Q: The target is archaeal transcription elongation factor Spt5, with this sequence: MNELPGEGNIFAIRTTIGQEKAVAEIIERRVKGSKDIDIRAILVPETLNGYVFIEAGSLKDVLTAASGIPHVRGQVSGKVKLEDIEHFITVKSQVEMISAGDVVEVIRGPFKGERATILRVDTSKEEVVLELIESPNPIPIRVHADYVKLVERRGEEEEEEEEE

The starting minibinder has this sequence: DKYSLKMKVEPNSRLFILLFLKNNWFSVDVDITVTEDGKLKVRVTARNTDDDDDDPVVVEVEGDGDLDYDLEFELEEKNGKPVLKVKLVKRQ

Structure prediction before any mutation:
Amino acid sequence: MNELPGEGNIFAIRTTIGQEKAVAEIIERRVKGSKDIDIRAILVPETLNGYVFIEAGSLKDVLTAASGIPHVRGQVSGKVKLEDIEHFITVKSQVEMISAGDVVEVIRGPFKGERATILRVDTSKEEVVLELIESPNPIPIRVHADYVKLVERRGEEEEEEEEE
Amino acid sequence: DKYSLKMKVEPNSRLFILLFLKNNWFSVDVDITVTEDGKLKVRVTARNTDDDDDDPVVVEVEGDGDLDYDLEFELEEKNGKPVLKVKLVKRQ
């Protein structure tokens, strides 16, 4: 009688990036067709690429359920605690993923649609200071990091220009 | 007979869960966004995946948008249907 999830054994499997939800759904369908496999929950944090977490009665249940599924690339040894997963289900703030020199597109406000270069990042306020690329006399603009979308990292742009 | 989850809420995150409860499989989709007013909005959708006739149950809650929250949800099964409770709790 398995009435209280949350203290069970959680295992991780690796998948092809982008196929995590599909693998989870295949596992569910397979388990629906078999009453001998003790899988209780399947968790897919969309911010963590390439992993699916499974609460099961044993590792054998996980391996049986995942056997032969396309895009399964293996399992991570050992049990996983739910506290360990919390860091993976947390989306990093854009301010932590953006660096000075990156090219972004403004997606909100009066400059929506414009491209800009990041001058500096203010992590404590979750703001960025940017400079519009098309302005001949640009004034630094401070906006919330959620108002921009990363388009190019500085290093990638330099590599492409060298080849040309 | 119920599934409980408590997790730290972060803006712009999503979590997809398939879980087995009392002979039924349920899907739970947790979608955490920031509204135009800067508040946290959490939308939790639960559906019995063993019964294609059931409409999903959707619960939305909003926070103040300026403090850390924990998300707490409970899922129960009653007559094959999901019963969903969702709370945002300020961390102090």

A: All the structures and changes in binding discussed here come from computation, not from measurement.

Q: Does the L18G variant show enhanced predicted affinity over the starting design?

A: No, greatly diminished. The binder's L18 sits in its second strand, hydrogen bonding backbone to backbone with the target's I42 while its side chain nestles among A24, E25, E28 and I42. With glycine, no reliable complex emerges. Removing the side chain probably empties that patch and loosens the strand, so the starting design remains the incumbent.

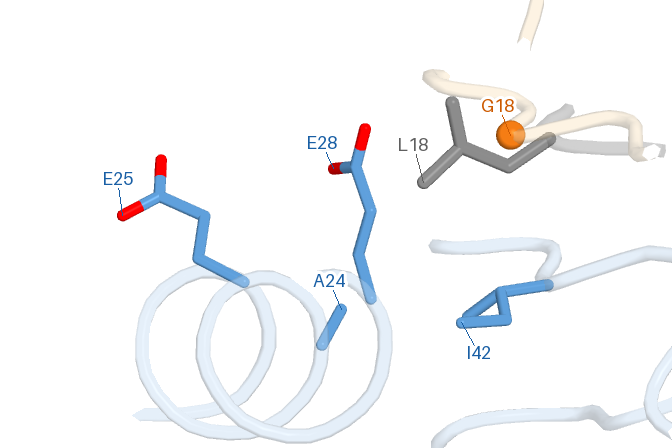
L18G near the target's A24, E25, E28 and I42, with the old side chain gray, the new one orange and target residues blue. In every panel, a dashed line is a polar contact in that particular model; the text goes by what most predictions agree on, which may be fewer bonds.

Q: In what direction, if any, would F20R move predicted binding?

A: Upward. Further along the same strand, the binder's F20 lies against the target's R40 and shares a backbone hydrogen bond with it. Arginine keeps that bond and adds a salt bridge to the target's D38, a plausible source of the gain. The binder's L15 also picks up contact with the target's V44. This variant becomes the incumbent.

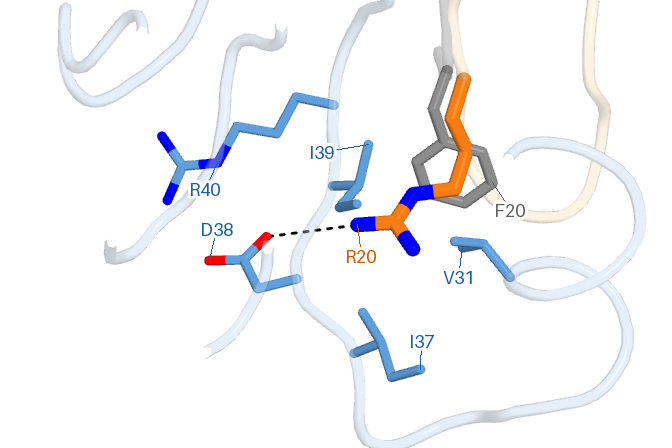
F20R beside the target's I37, D38, I39 and R40.

Q: Would L15A/F16L/R20L/D50M make the binder better?

A: Probably not; it looks far worse, and its placement on the target is uncertain. In the incumbent's second strand, L15 covers the target's V44 and P45, F16 rests against K21 and V44, and R20 pairs with D38. The binder's loop residue D50 pairs with the target's K32. The edits shrink two hydrophobic side chains and remove both charges, so the blame cannot be assigned to any one.

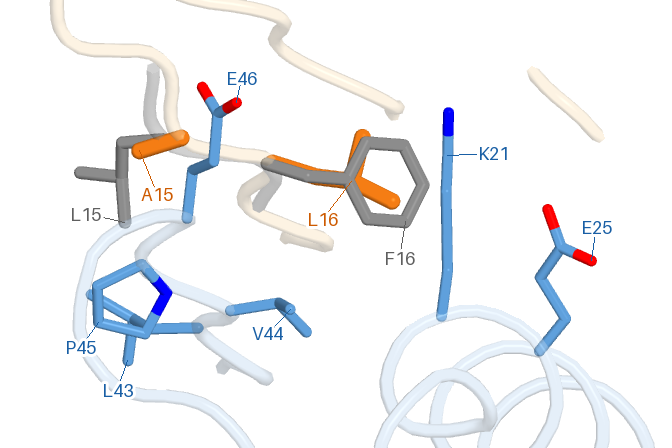
F16L and L15A near the target's K21, V44 and P45, with the variant laid onto the earlier design's pose.

Q: Is the V86A variant predicted to bind more tightly than the incumbent?

A: No, less tightly. Position 86 lies in the binder's seventh strand, and neither valine nor alanine there keeps in touch with the target. The contacts do not explain the loss, though valine generally suits strands better and may support the binder's fold.

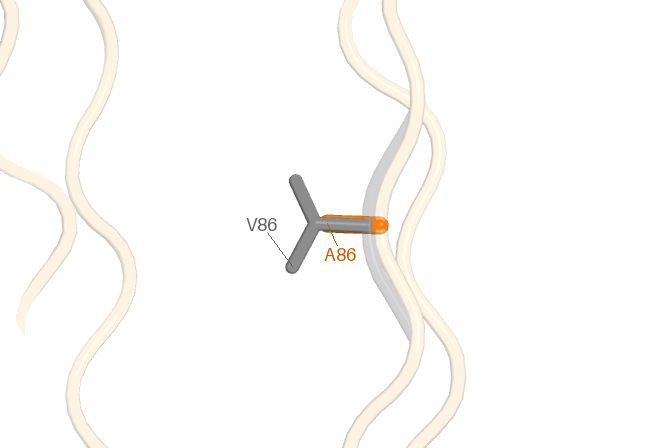
V86A, with the old binder laid onto the new pose and no target residue close enough to draw.

Q: Which way, if at all, would L5E/E10D/L15E/R20E shift predicted binding?

A: Sharply downward, leaving no trustworthy model of the complex. The binder's L5, in the first strand, meets the target's L82, and L15 meets V44 and P45, so both edits bring charge to hydrophobic surfaces. R20E puts an acid where a base pairs with the target's D38. Any of these could hurt. E10D, in a loop that only grazes the target's I89, is chemically milder.

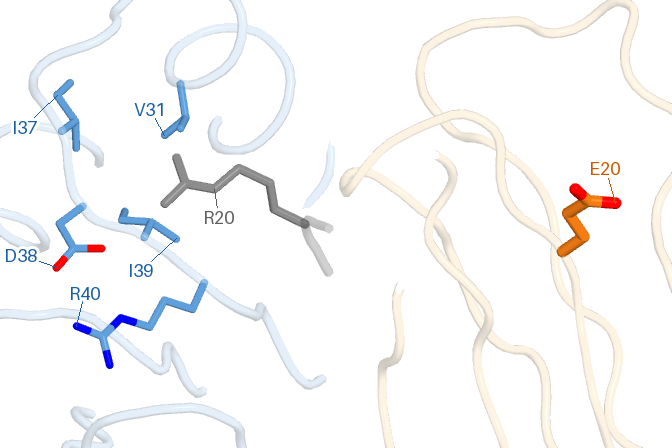
R20E near the target's D38 and R40, with the variant laid onto the earlier design's pose.

Q: Would Y3M/P11R improve the binder?

A: Probably not; it looks worse. The binder's Y3, in the first strand, lies against the target's P5 and A41, and methionine makes no lasting contact in its place. Loop position 11 stays off the target as proline or arginine. The binder's L5 and L15 also lose their contacts with the target's L82 and V44, respectively. Either edit might cause that shift.

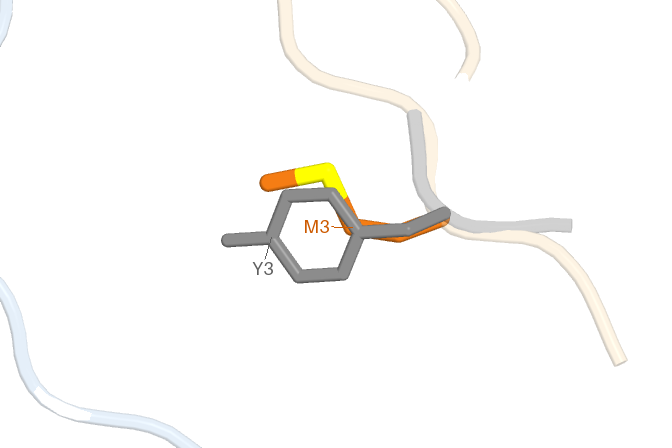
Y3M, with the old binder laid onto the new pose and no target residue near enough to show.

Q: Does L5I/E10L enhance predicted affinity?

A: No, it diminishes it. Leucine at binder position 10 gains contact with the target's T90 and V91, but isoleucine at 5 no longer holds L82, and the binder's I17 loses the target's L43. Those losses may outweigh the new loop contact, although the two edits are not separated.

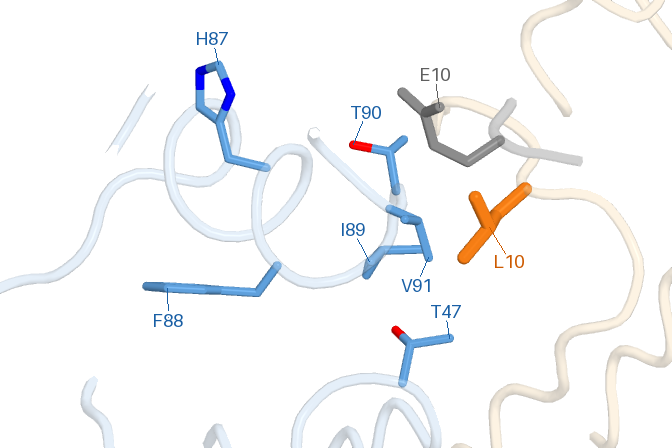
E10L near the target's I89, T90 and V91.

Q: In what direction, if any, would K6R move computed binding?

A: In neither; it stays about level. The binder's K6, in the first strand, just brushes the target's E3 and L82, and arginine brushes only L82. The binder's T49 gains a hydrogen bond involving the backbone with the target's K32, to no evident benefit. Trading one positive residue for another at this fringe seems to matter little, and the edit is not kept.

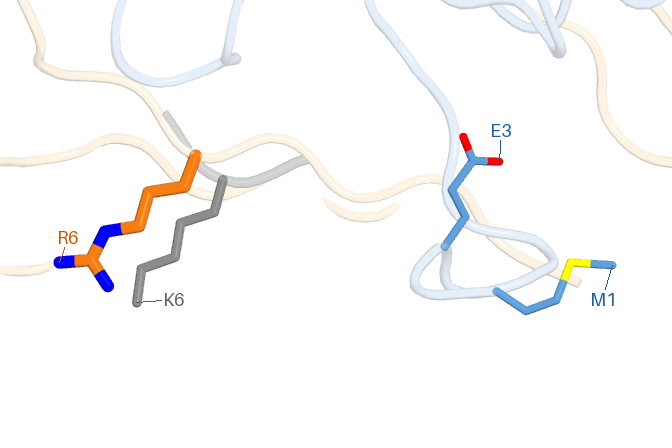
K6R beside the target's M1 and E3.

Q: Would Y3F/K6F/L15K/F16E make for a better binder?

A: Probably not; it looks much worse, with no dependable docked structure. In the first strand, the binder loses the hydroxyl of Y3 and the charge of K6. In the second, charged residues replace L15 and F16, which cover the target's V44 and its neighbors. Disrupting that hydrophobic cover is a likely cause, but nothing isolates it.

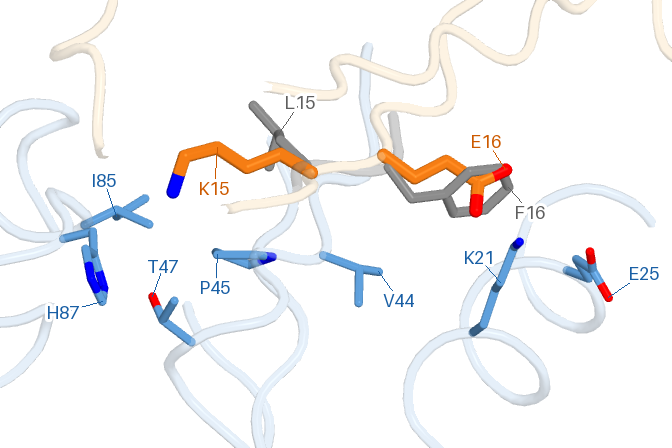
F16E and L15K near the target's K21, V44 and P45, with the variant laid onto the earlier design's pose.

Q: Does E10D alone show enhanced predicted affinity over the incumbent?

A: No, comparable. Glutamate in this binder loop skims the target's I89, and the shorter aspartate skims I89 and T90. The edit is not carried forward, but it suggests that the large loss with L5E/E10D/L15E/R20E comes from the other edits.

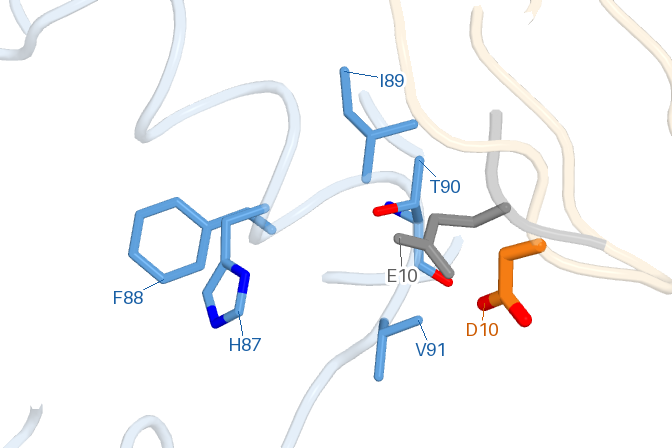
E10D near the target's I89 and T90.

Q: Where, if anywhere, would S4N/L19Y take predicted binding?

A: Downward. Binder position 4 goes from light contact with the target's P5 to light contact with M1, N2 and E3. At 19, tyrosine rests against the target's A41, as leucine does. Elsewhere, the binder's T49 and D50 gain contacts around the target's E28 and K32, while its Y3, L5 and L15 lose theirs with A41, L82 and V44. The bulkier ring may nudge the binder aside, but S4N could also contribute.

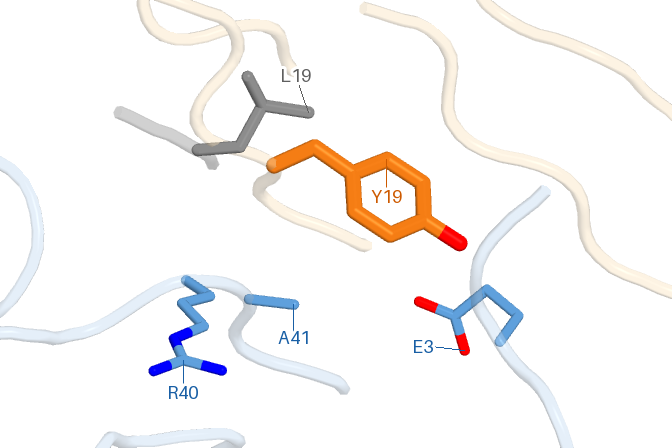
L19Y near the target's E3, R40 and A41.

Q: Would L19P/R20F make the binder better?

A: Probably not; it looks far worse, and no convincing arrangement with the target is found. R20F gives up the salt bridge to the target's D38, yet the starting design docks with phenylalanine there. That casts suspicion on proline, which replaces the leucine beside the target's A41. Lacking a backbone NH and restricted in shape, it could distort the strand that pairs with the target.

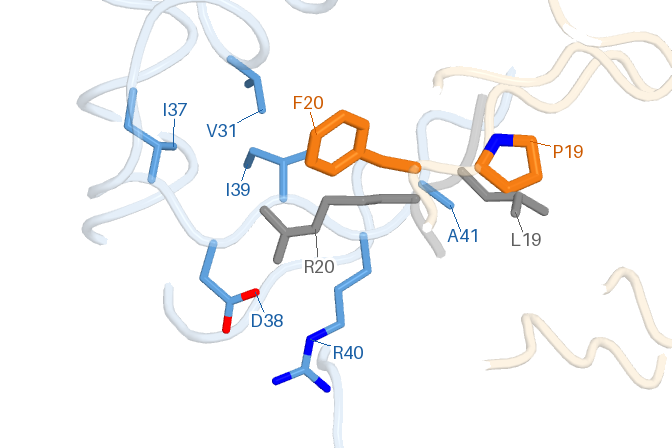
R20F and L19P near the target's D38, R40 and A41.

Q: Is D50E expected to raise affinity above the incumbent's?

A: No, it looks comparable. The longer acid in this binder loop still touches the target's K32 but loses the salt bridge, and the neighboring T49 loses its hydrogen bond to K32. Meanwhile, the binder's K8, L15 and F16 gain contacts with the target's E86, L43 and E46. These changes may cancel, or the salt bridge may be worth little. D50 stays.

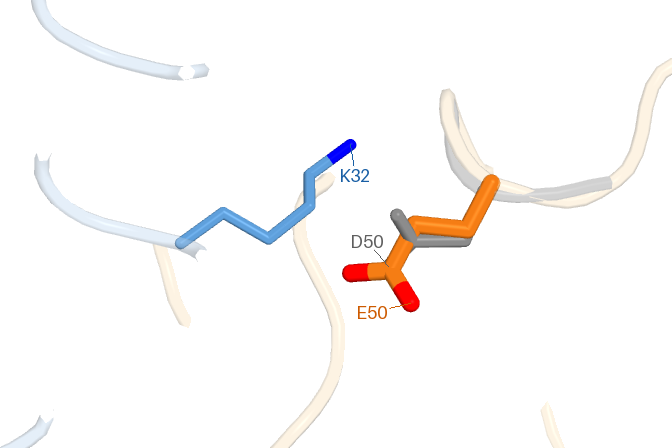
D50E beside the target's K32, with the old binder laid onto the new pose.

Q: In what direction, if any, would L18A/D50K move predicted binding?

A: Steeply downward, with no credible binding geometry. Alanine is probably too short to fill the space among the target's A24, E25, E28 and I42, which fits the result for L18G. Lysine at binder position 50 may also repel the target's K32, so the two effects cannot be disentangled.

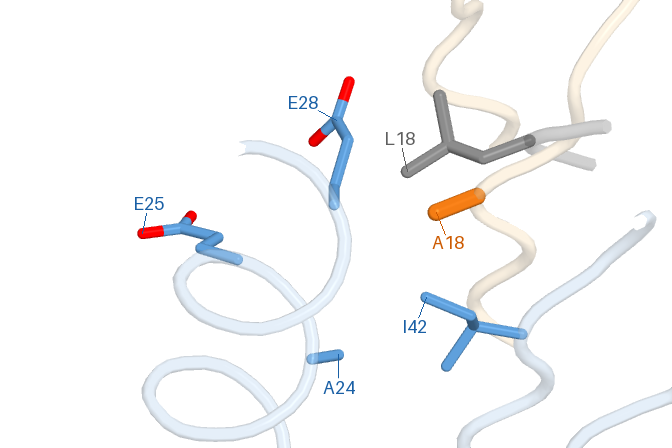
L18A near the target's A24, E25, E28 and I42.

Q: Would Y3R/S4R/L21V/T45S improve the binder?

A: Probably, yes, and it becomes the incumbent. At binder position 3, tyrosine's contact with the target's P5 and A41 gives way to an arginine that forms a salt bridge with E55 and a hydrogen bond to the backbone of R40. The new R4, V21 and S45, all in strands, have no persistent target contact.

The binder's W25 and T49 gain contact with the target's R40 and E28, while L19 loses A41 and R20 comes near the like charge of R40. Y3R offers the most visible explanation, but the credit belongs to the set.

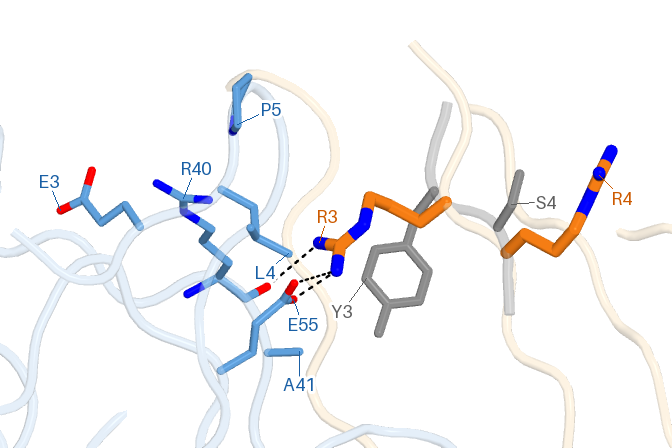
Y3R and S4R near the target's E3, P5, R40, A41 and E55.

Q: Does the F16Y/L71Y variant show enhanced predicted affinity over the incumbent?

A: Yes, enhanced, and both edits are kept. Tyrosine at binder position 16 preserves phenylalanine's contacts with the target's K21 and V44, including the backbone bond to V44, and turns simple contact with E25 into a hydrogen bond. A ring with a polar tip plausibly suits this partly charged surface. Position 71, in the sixth strand, stays off the target, though an indirect contribution is possible.

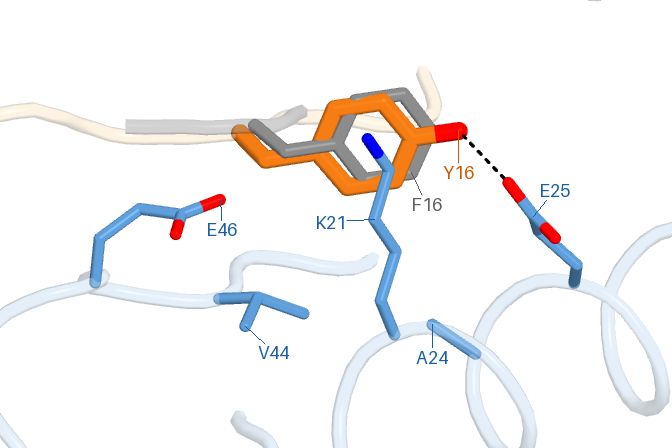
F16Y near the target's K21, E25 and V44.

Q: Which design is best overall?

A: The one carrying Y3R/S4R/F16Y/F20R/L21V/T45S/L71Y, with a confidently modelled interface and far better predicted binding than the start. Its sequence is: DKRRLKMKVEPNSRLYILLRVKNNWFSVDVDITVTEDGKLKVRVSARNTDDDDDDPVVVEVEGDGDLDYDYEFELEEKNGKPVLKVKLVKRQ

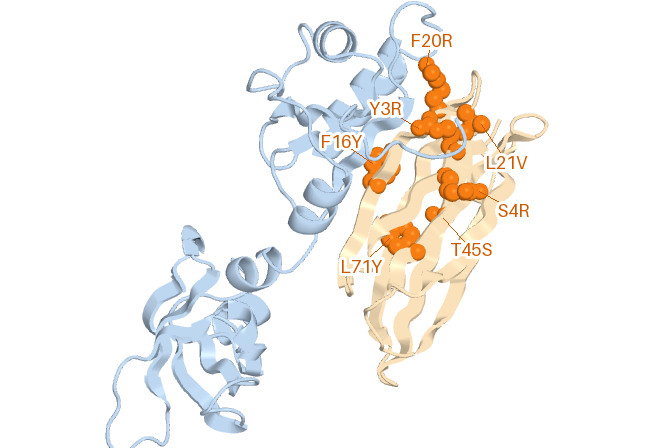
The final complex, with the target pale blue, the binder pale orange and side chains that differ from the start as orange spheres.

Q: What does this target want from a binder?

A: The predictions favor a strand that pairs with the target's exposed backbone, with binder positions 14, 16, 18 and 20 bonding to E46, V44, I42 and R40. Along it, they favor leucine at 18 against the target's helix, a hydrophobic residue at 15 over V44 and P45, tyrosine at 16 reaching E25, and arginine at 20 reaching D38. The evidence is cleanest for 18 and 20, where single edits are available.

Around that strand, the best model has the binder's R3 at the target's E55, L5 at L82, W25 against E28, V31, K32, I39 and R40, and T49 and D50 near K32. Binder positions 6, 10 and 50 tolerate conservative swaps.

The predictions argue against shrinking L18 and, less directly, against charge at 5, 15 or 16, an acid at 20, or proline in the pairing strand. They also discourage trimming the binder's V86, even though it lies away from the target.